Interviewer: The target is the CinA C-terminal domain-containing protein from a Flavobacteriales bacterium.

Target sequence: MHLLHNLLLKHSSTLAVAESFTSGLLSSKISSVSGSSSYFKGGLVVYQNSIKSDVLSVPMSIIMEKTEVSYEVAKEMAVNTLNKFNSDYSISTTGYAGPNGGNKNCPIGTFFIAVACRRESVSKKFFFKGNRSEITNYAVEQAILFLFNYIKNKK

Starting minibinder: SRIKERMQAWLLRKKGEDGVELFNLHLQSLREAGLDSLPMEEQVRNFLRDQEDDPSEEEIEAIVARVAQ

Predicted complex (target, then binder):
């Protein structure tokens, strides 16, 4: 987290997050660094599908068509969080940490992370074979790294 | 570890210093997640599956076999 922290401070950029299965652990990791209040606007835990729709305006039609664990829902969560918090960047997380859930195309350990800025959004599929805690902790760290690399490599 | 060093050497030749940096950052992220007790081969597999070029499982295992000799 310290690398992303320093990069956000250097660029005077703000961040907001939307979490599903990571259940506030991403927000906790971000806020654990002293001085994070200068860039961390906040976050939402949108755990149930109805909450993704009602609070973040993710279209229920996309959730029904693609499921909540998809490129499309992750992207919608990130874009709508960016707009809701008026942040420079956003991160979203959605996935199957188990022990229940998953499907043929997205087994347990499958998750999606999206990042958005005002110009664009990108969504990426991840997989980690592990227990619920391991999958969740991996996802938190990959979310942070994904945004760090996105900002660092932005032209 | 030997596998880590061989992977870094392979990445330096294949993708340059930027590739080595991405690998080192990925290993750091695994430590932060409490997953650094995984065998280094598994950490390398995990990194390779995370690459944007989306390598096949066959390509991943070939690289792992090379660095694990």
């Amino acid at each position: 987290m310290h690398l992303l922290h320093n990069l956000l401070l250097k660029h005077s950029s703000t961040l907001a997050v939307a979490e599903s299965f990571t259940s506030g652990l991403l927000s906790s990791k971000i806020s654990s660094v002293s001085g994070s209040s200068s860039y961390f606007k906040g976050g939402l835990v949108v755990y149930q599908n109805s909450i993704k729709s009602d609070v973040l305006s993710v279209p229920m039609s996309i959730i029904m068509e693609k499921t909540e664990v998809s490129y499309e829902v992750a992207k919608e969560m990130a874009v709508n969080t960016l707009n809701k918090f008026n942040s420079d960047y956003s991160i979203s997380t959605t996935g199957y940490a188990g022990p229940n859930g998953g499907n043929k195309n997205c087994p347990i350990g499958t998750f999606f992370i999206a990042v958005a800025c005002r110009r664009e959004s990108v969504s990426k599929k991840f997989f980690f074979k592990g227990n619920r805690s391991e999958i969740t902790n991996y996802a938190v760290e990959q979310a942070i790294l994904f945004l760090f690399n996105y900002i660092k490599n932005k032209k | 570890s030997r596998i880590k060093e061989r992977m870094q050497a392979w990445l330096l030749r294949k993708k340059g210093e930027d590739g080595v940096e991405l690998f080192n950052l990925h290993l750091q992220s695994l430590r932060e997640a409490g997953l650094d007790s995984l065998p280094m081969e598994e950490q390398v597999r995990n990194f390779l599956r995370d690459q944007e070029d989306d390598p096949s499982e066959e390509e991943i295992e070939a690289i792992v076999a090379r660095v694990a000799q």

Designer: Every structure and effect described here is a computed prediction, not a measurement.

Interviewer: What happens to affinity when N46Q is introduced into the binder?

Designer: Predicted affinity rises. In binder helix 3, Asn46 lies against the target's Phe128 and Tyr138 and hydrogen-bonds to that tyrosine. Gln46 keeps all this and adds a hydrogen bond to the target's Phe127 backbone, probably thanks to its longer reach. The binder's His26 also gains a bond to Tyr138. This variant becomes the parent, the best design so far, on which the next round builds.

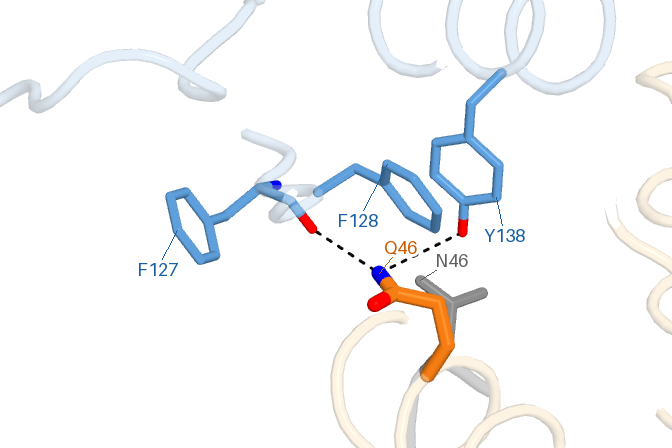
N46Q beside target Phe127, Phe128 and Tyr138, with the old side chain gray, the new one orange and target residues blue. Dashes in these pictures mark polar contacts in a single prediction; the description keeps to bonds found in a majority of the models.

Interviewer: Is the L22M+Q51Y version a better binder than the parent?

Designer: Yes, it is predicted to be, and both substitutions stay. In binder helix 2, Leu22 only grazes the target's Asn149, whereas the flexible Met22 settles against Leu145 and Asn149. In helix 3, Gln51 has no lasting contact, but Tyr51 hydrogen-bonds to the target's Gln142. Either could account for the gain.

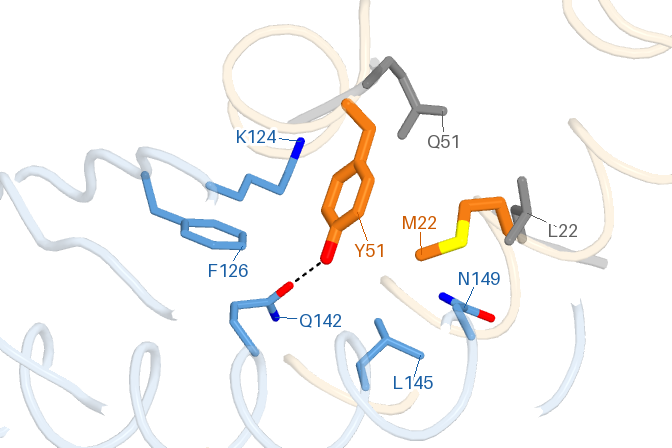
L22M+Q51Y with target Lys124, Phe126, Gln142, Leu145 and Asn149.

Interviewer: Is S29Q+Q46A a gain, a loss or neutral?

Designer: A large predicted loss. The binder's Ser29, in helix 2, hydrogen-bonds to the target's Gln142, and Gln46 engages Phe127, Phe128 and Tyr138. The variant has no reliable placement on the target. Alanine cannot make the side-chain bonds of Gln46, and glutamine may crowd position 29, but the effects are inseparable here.

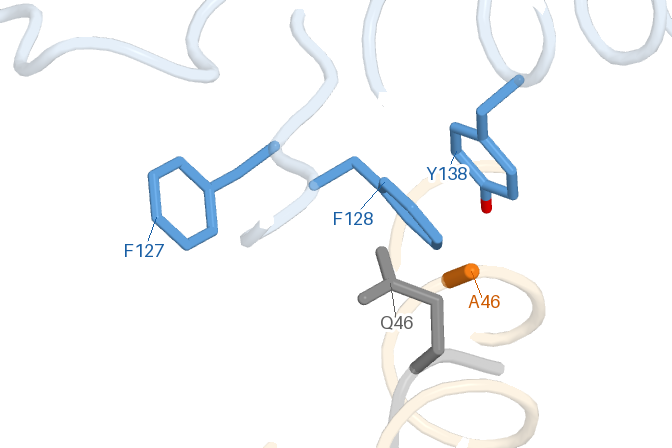
Q46A with target Phe127, Phe128 and Tyr138.

Interviewer: Give me a call on E21Q+L30A: keep, cut or indifferent?

Designer: Cut; modelled binding worsens sharply. In helix 2, the binder's Glu21 forms a salt bridge with the target's Lys152, and Leu30 rests on Tyr138. The substitutions remove the charge from one and most of the nonpolar surface from the other. How the variant sits is too uncertain to say which matters more.

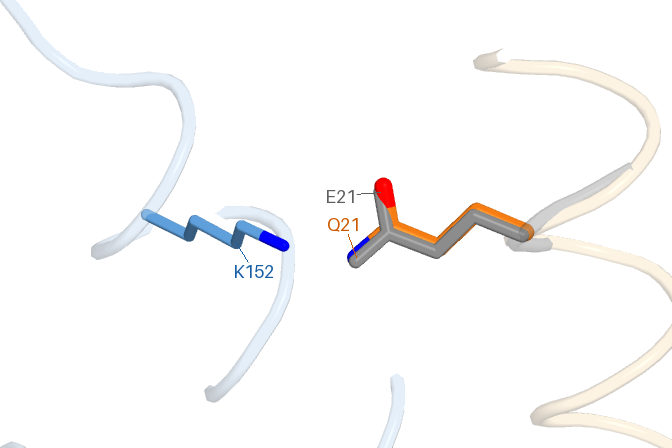
E21Q near target Lys152, with the variant overlaid on the parent's pose.

Interviewer: Does L25V+E32N reduce the binder's affinity?

Designer: Yes, predicted affinity decreases, so the parent stands. In binder helix 2, Leu25 touches the target's Leu145 and Phe148, while the shorter Val25 touches Leu3 and Leu145. Asn32 replaces Glu32's like-charge approach to the target's Glu141 with a hydrogen bond, but gives up a salt bridge to the target's Lys29. Binder Ala33 also loses Glu141, and Arg49 loses Phe127. These losses seem to outweigh the relief from repulsion.

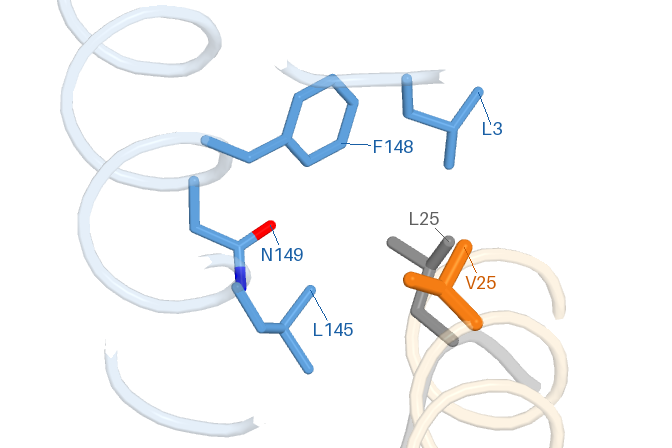
L25V with target Leu3, Leu145, Phe148 and Asn149.

Interviewer: What does R49M do to affinity?

Designer: Computed affinity rises, and Met49 joins the parent. Arg49, in binder helix 3, lies against the target's Phe127, while methionine only brushes it. An uncharged side chain is reasonable beside an aromatic ring, but the contacts don't explain the improvement.

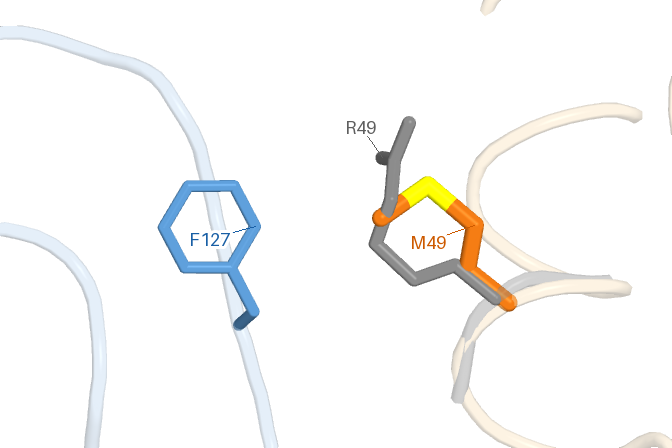
R49M beside target Phe127.

Interviewer: Does S29A+D50N make a better binder?

Designer: No, a much poorer one in the prediction. Binder Ala29 lacks the hydroxyl that bonds to the target's Gln142, and His26 goes from hydrogen-bonding with Tyr138 to merely touching it. In helix 3, Asn50 keeps Asp50's contacts with the target's Lys124, Phe126 and Tyr138, and adds a bond to the Phe127 backbone. That makes losing the serine the likelier cause, though it isn't isolated. Neither substitution is retained.

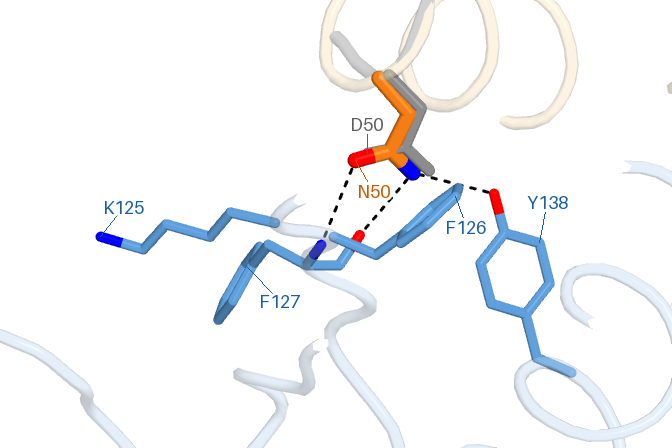
D50N with target Lys125, Phe126, Phe127 and Tyr138.

Interviewer: How would you label H26I+E32D+Q46M+M49F: gain, loss or neutral?

Designer: A heavy computed loss, with no trustworthy arrangement of the complex. In the parent, His26 hydrogen-bonds to the target's Tyr138 and Gln46 to the Phe127 backbone, and the nonpolar replacements can do neither. Binder Asp32 also has less reach toward the target's Lys29, and Phe49 adds bulk near Phe127. No single substitution can be blamed.

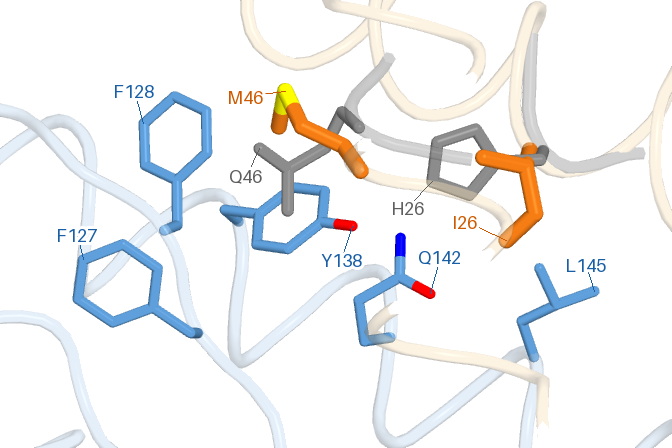
H26I+Q46M with target Phe127, Phe128, Tyr138, Gln142 and Leu145.

Interviewer: Keep, cut or indifferent on L38M+Q46N+D50N+E52L?

Designer: Keep all four; predicted binding improves. Binder Asn46 gives up the bond to the target's Phe127 backbone but bonds to Tyr138. Asn50 picks up that backbone, plausibly because its amide can donate a hydrogen bond where aspartate cannot. In the binder's loops, Met38 touches Phe128 as leucine does, and position 52 still has no stable contact. Binder His26 gains packing against Tyr138 and Tyr51 against Phe126, while Leu25 leaves Phe148. The credit belongs to the set.

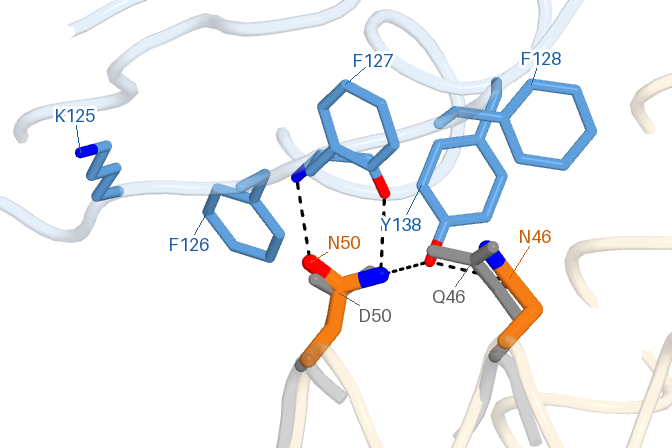
Q46N+D50N with target Lys125, Phe126, Phe127, Phe128 and Tyr138.

Interviewer: Does A33N lower affinity?

Designer: Yes, modelled affinity drops steeply, so alanine stays. Ala33, in binder helix 2, nestles against the target's Asn137 and Glu141, and Asn33 keeps only Glu141. Binder His26 and Ser29 lose their hydrogen bonds, and Glu32 its salt bridge. New contacts elsewhere, including a salt bridge from binder Asp18 to target Lys152, don't compensate. I infer that the larger side chain shifts a closely fitted helix.

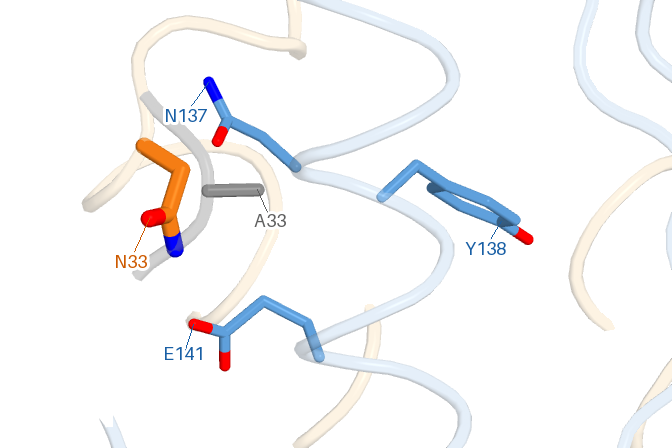
A33N with target Asn137, Tyr138 and Glu141.

Interviewer: What happens to affinity with L25D+L30A+M38Y+N50L?

Designer: Predicted affinity falls a long way, and no dependable binding mode emerges, so the parent is unchanged. Binder Asp25 brings charge to a position facing the target's Leu145, Ala30 shortens the side chain covering Tyr138, and Tyr38 adds bulk by Phe128. Leu50 cannot make asparagine's side-chain hydrogen bonds. Any of these could hurt.

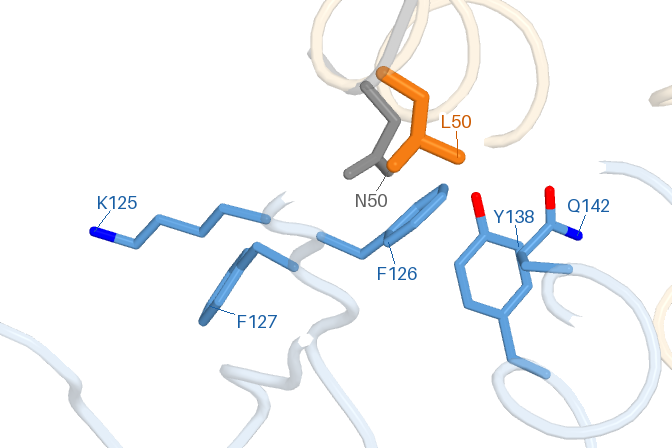
N50L with target Lys125, Phe126, Phe127, Tyr138 and Gln142, with the variant overlaid on the parent's pose.

Interviewer: Is M38L+Y51Q a better binder than the parent?

Designer: No, it is predicted to be poorer, and it is dropped. Binder Leu38 still touches the target's Phe128. Gln51 preserves the hydrogen bond to Gln142 but loses tyrosine's contact with Phe126, and binder Met22 comes away from Leu145 and Asn149. This suggests that the ring offers something beyond a hydrogen bond, though position 38 may contribute.

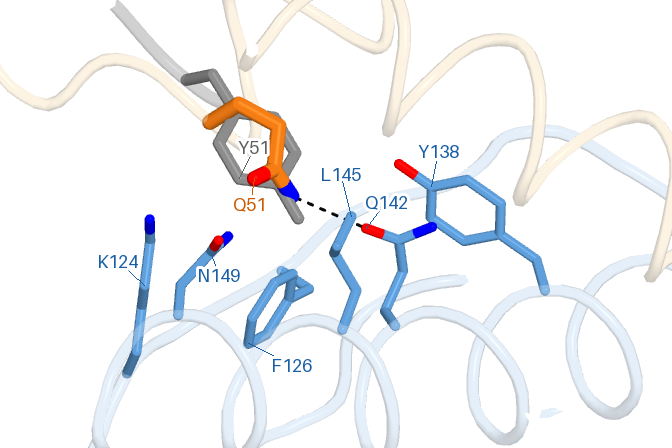
Y51Q with target Lys124, Phe126, Tyr138, Gln142, Leu145 and Asn149.

Interviewer: Gain, loss or neutral for M49R?

Designer: About neutral in the prediction, so the parent keeps Met49. Both side chains now rest on the target's Phe127, although with arginine the binder's Asn46 loses its contacts with Tyr138. Methionine's earlier advantage apparently depends on the surrounding sequence.

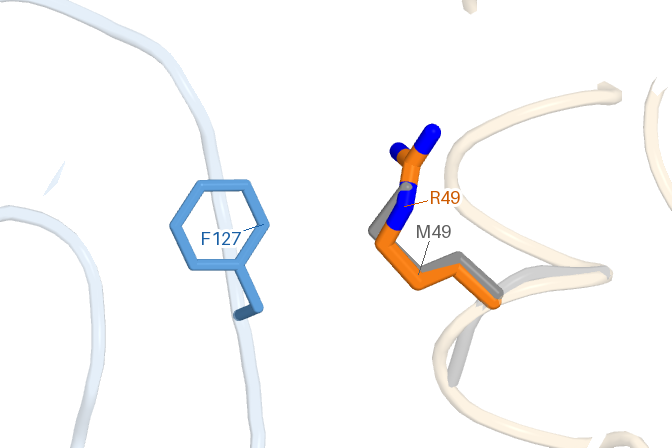
M49R beside target Phe127.

Interviewer: What is your call on E32A+N50Y: keep, cut or indifferent?

Designer: Cut; computed binding is far weaker. Binder Ala32 cannot form the salt bridge to the target's Lys29. Tyr50 stays by Lys124 and Phe126 and bonds to Asn149, but forfeits the bonds to Phe127 and Tyr138. Binder Tyr51 loses both Phe126 and Gln142, and Met22 loses Leu145. The new ring may displace its neighbor, though the lost charge could matter too.

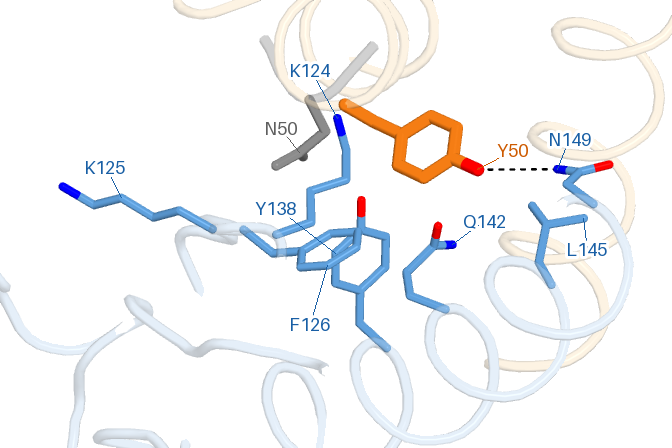
N50Y with target Lys124, Lys125, Phe126, Tyr138, Gln142, Leu145 and Asn149.

Interviewer: Does L25E+E32K+A33I+N46V reduce affinity?

Designer: Yes, predicted affinity decreases, and none of these is kept. Binder Glu25 puts a charge against the target's nonpolar Leu3 and Leu145. Lys32 loses the salt bridge and hardly reaches the target's Glu141, despite their opposite charges. Ile33 adds contact with Tyr138, while Val46 touches that ring without a hydrogen bond. Binder Asp18 gains Lys152, but Ser29 loses its bond to Gln142, Leu35 leaves Tyr138 and Met38 leaves Phe128. The damage looks distributed.

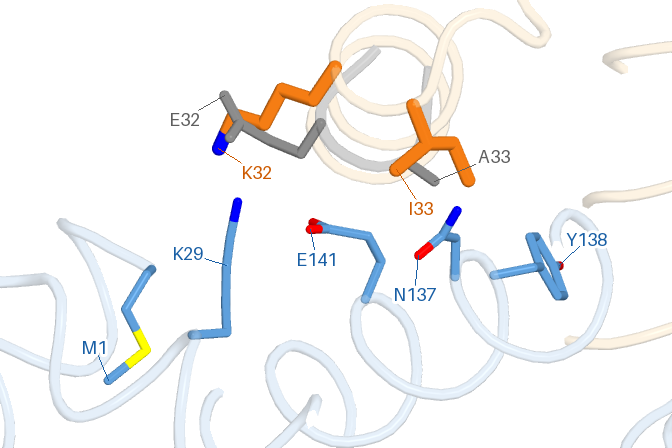
E32K+A33I with target Met1, Lys29, Asn137, Tyr138 and Glu141.

Interviewer: How does affinity respond to Y51N?

Designer: It falls sharply in the prediction, so tyrosine stays. Binder Tyr51 spans the target's Phe126 and Gln142, whereas Asn51 only skims Lys124. Binder Met22 loses its contacts and His26 its bond to Tyr138, although Leu25 regains Phe148. This substitution comes alone, so it shows that position 51 matters. Asparagine is presumably too short to do either of tyrosine's jobs.

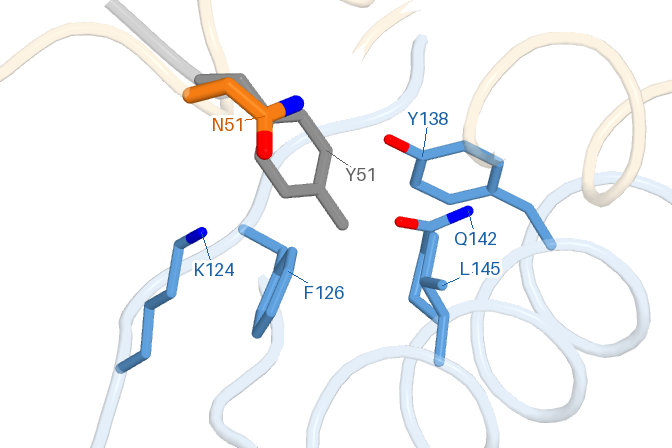
Y51N with target Lys124, Phe126, Tyr138, Gln142 and Leu145.

Interviewer: Is S29T+L30F+A33V+L35S a better binder?

Designer: No, it is predicted to be far poorer. Binder Thr29 loses the bond to the target's Gln142, Phe30 moves from Tyr138 to Phe128, and Val33 trades Glu141 for Phe128. In the loop, Leu35 covers the target's Phe128, Glu134 and Tyr138, while Ser35 offers only a bond to Glu134. Binder Glu32 and Met38 lose their contacts too, though Tyr51 gains a backbone bond to Lys124. Added bulk may reseat helix 2 while the loop loses nonpolar cover.

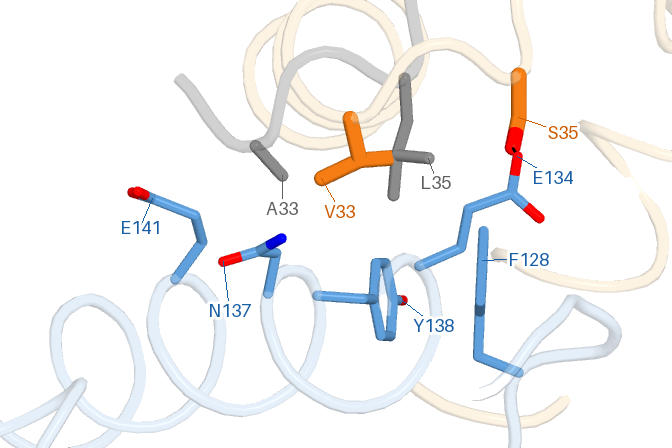
A33V+L35S with target Phe128, Glu134, Asn137, Tyr138 and Glu141.

Interviewer: Which design is best overall?

Designer: The parent from round nine, which is predicted to bind far better than the start, with a confidently modelled interface. It carries L22M+L38M+R49M+D50N+Q51Y+E52L, and position 46 is back to asparagine.

Final sequence: SRIKERMQAWLLRKKGEDGVEMFNLHLQSLREAGLDSMPMEEQVRNFLMNYLDDPSEEEIEAIVARVAQ

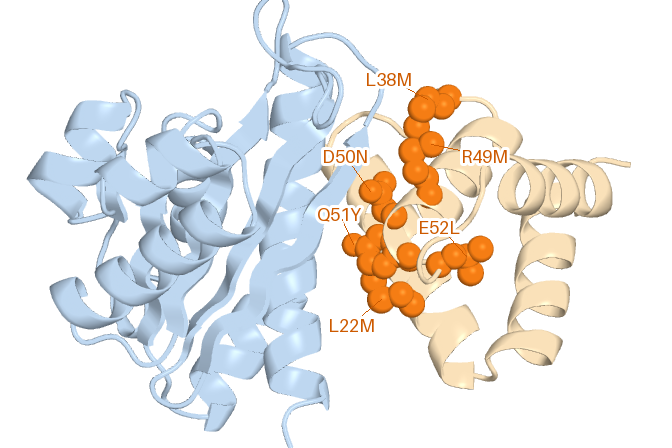
The whole final complex, with the target pale blue, the binder pale orange and side chains that differ from the start as orange spheres.

Interviewer: What does this target want from a binder?

Designer: The predictions favor nonpolar cover with well-placed hydrogen bonds around the target's Tyr138 and its Phe126 to Phe128 strand. Binder Leu30, Leu35 and Met38 cover Tyr138 or Phe128, and Met22 and Leu25 cover Leu145. Binder His26, Asn46 and Asn50 bond to Tyr138. The best designs have an amide, at 46 or 50, that reaches the Phe127 backbone.

On the binder, the best-isolated preferences are tyrosine at 51, bridging the target's Phe126 and Gln142, and a small alanine at 33. Combined substitutions suggest keeping Ser29 for Gln142 and Glu32 for the target's Lys29, while position 49 accepts methionine or arginine. The predictions argue against enlarging binder positions 29 or 33, putting charge at 25, shrinking 30, 35 or 51, and giving up the amides at 46 and 50 for nonpolar or bulky side chains.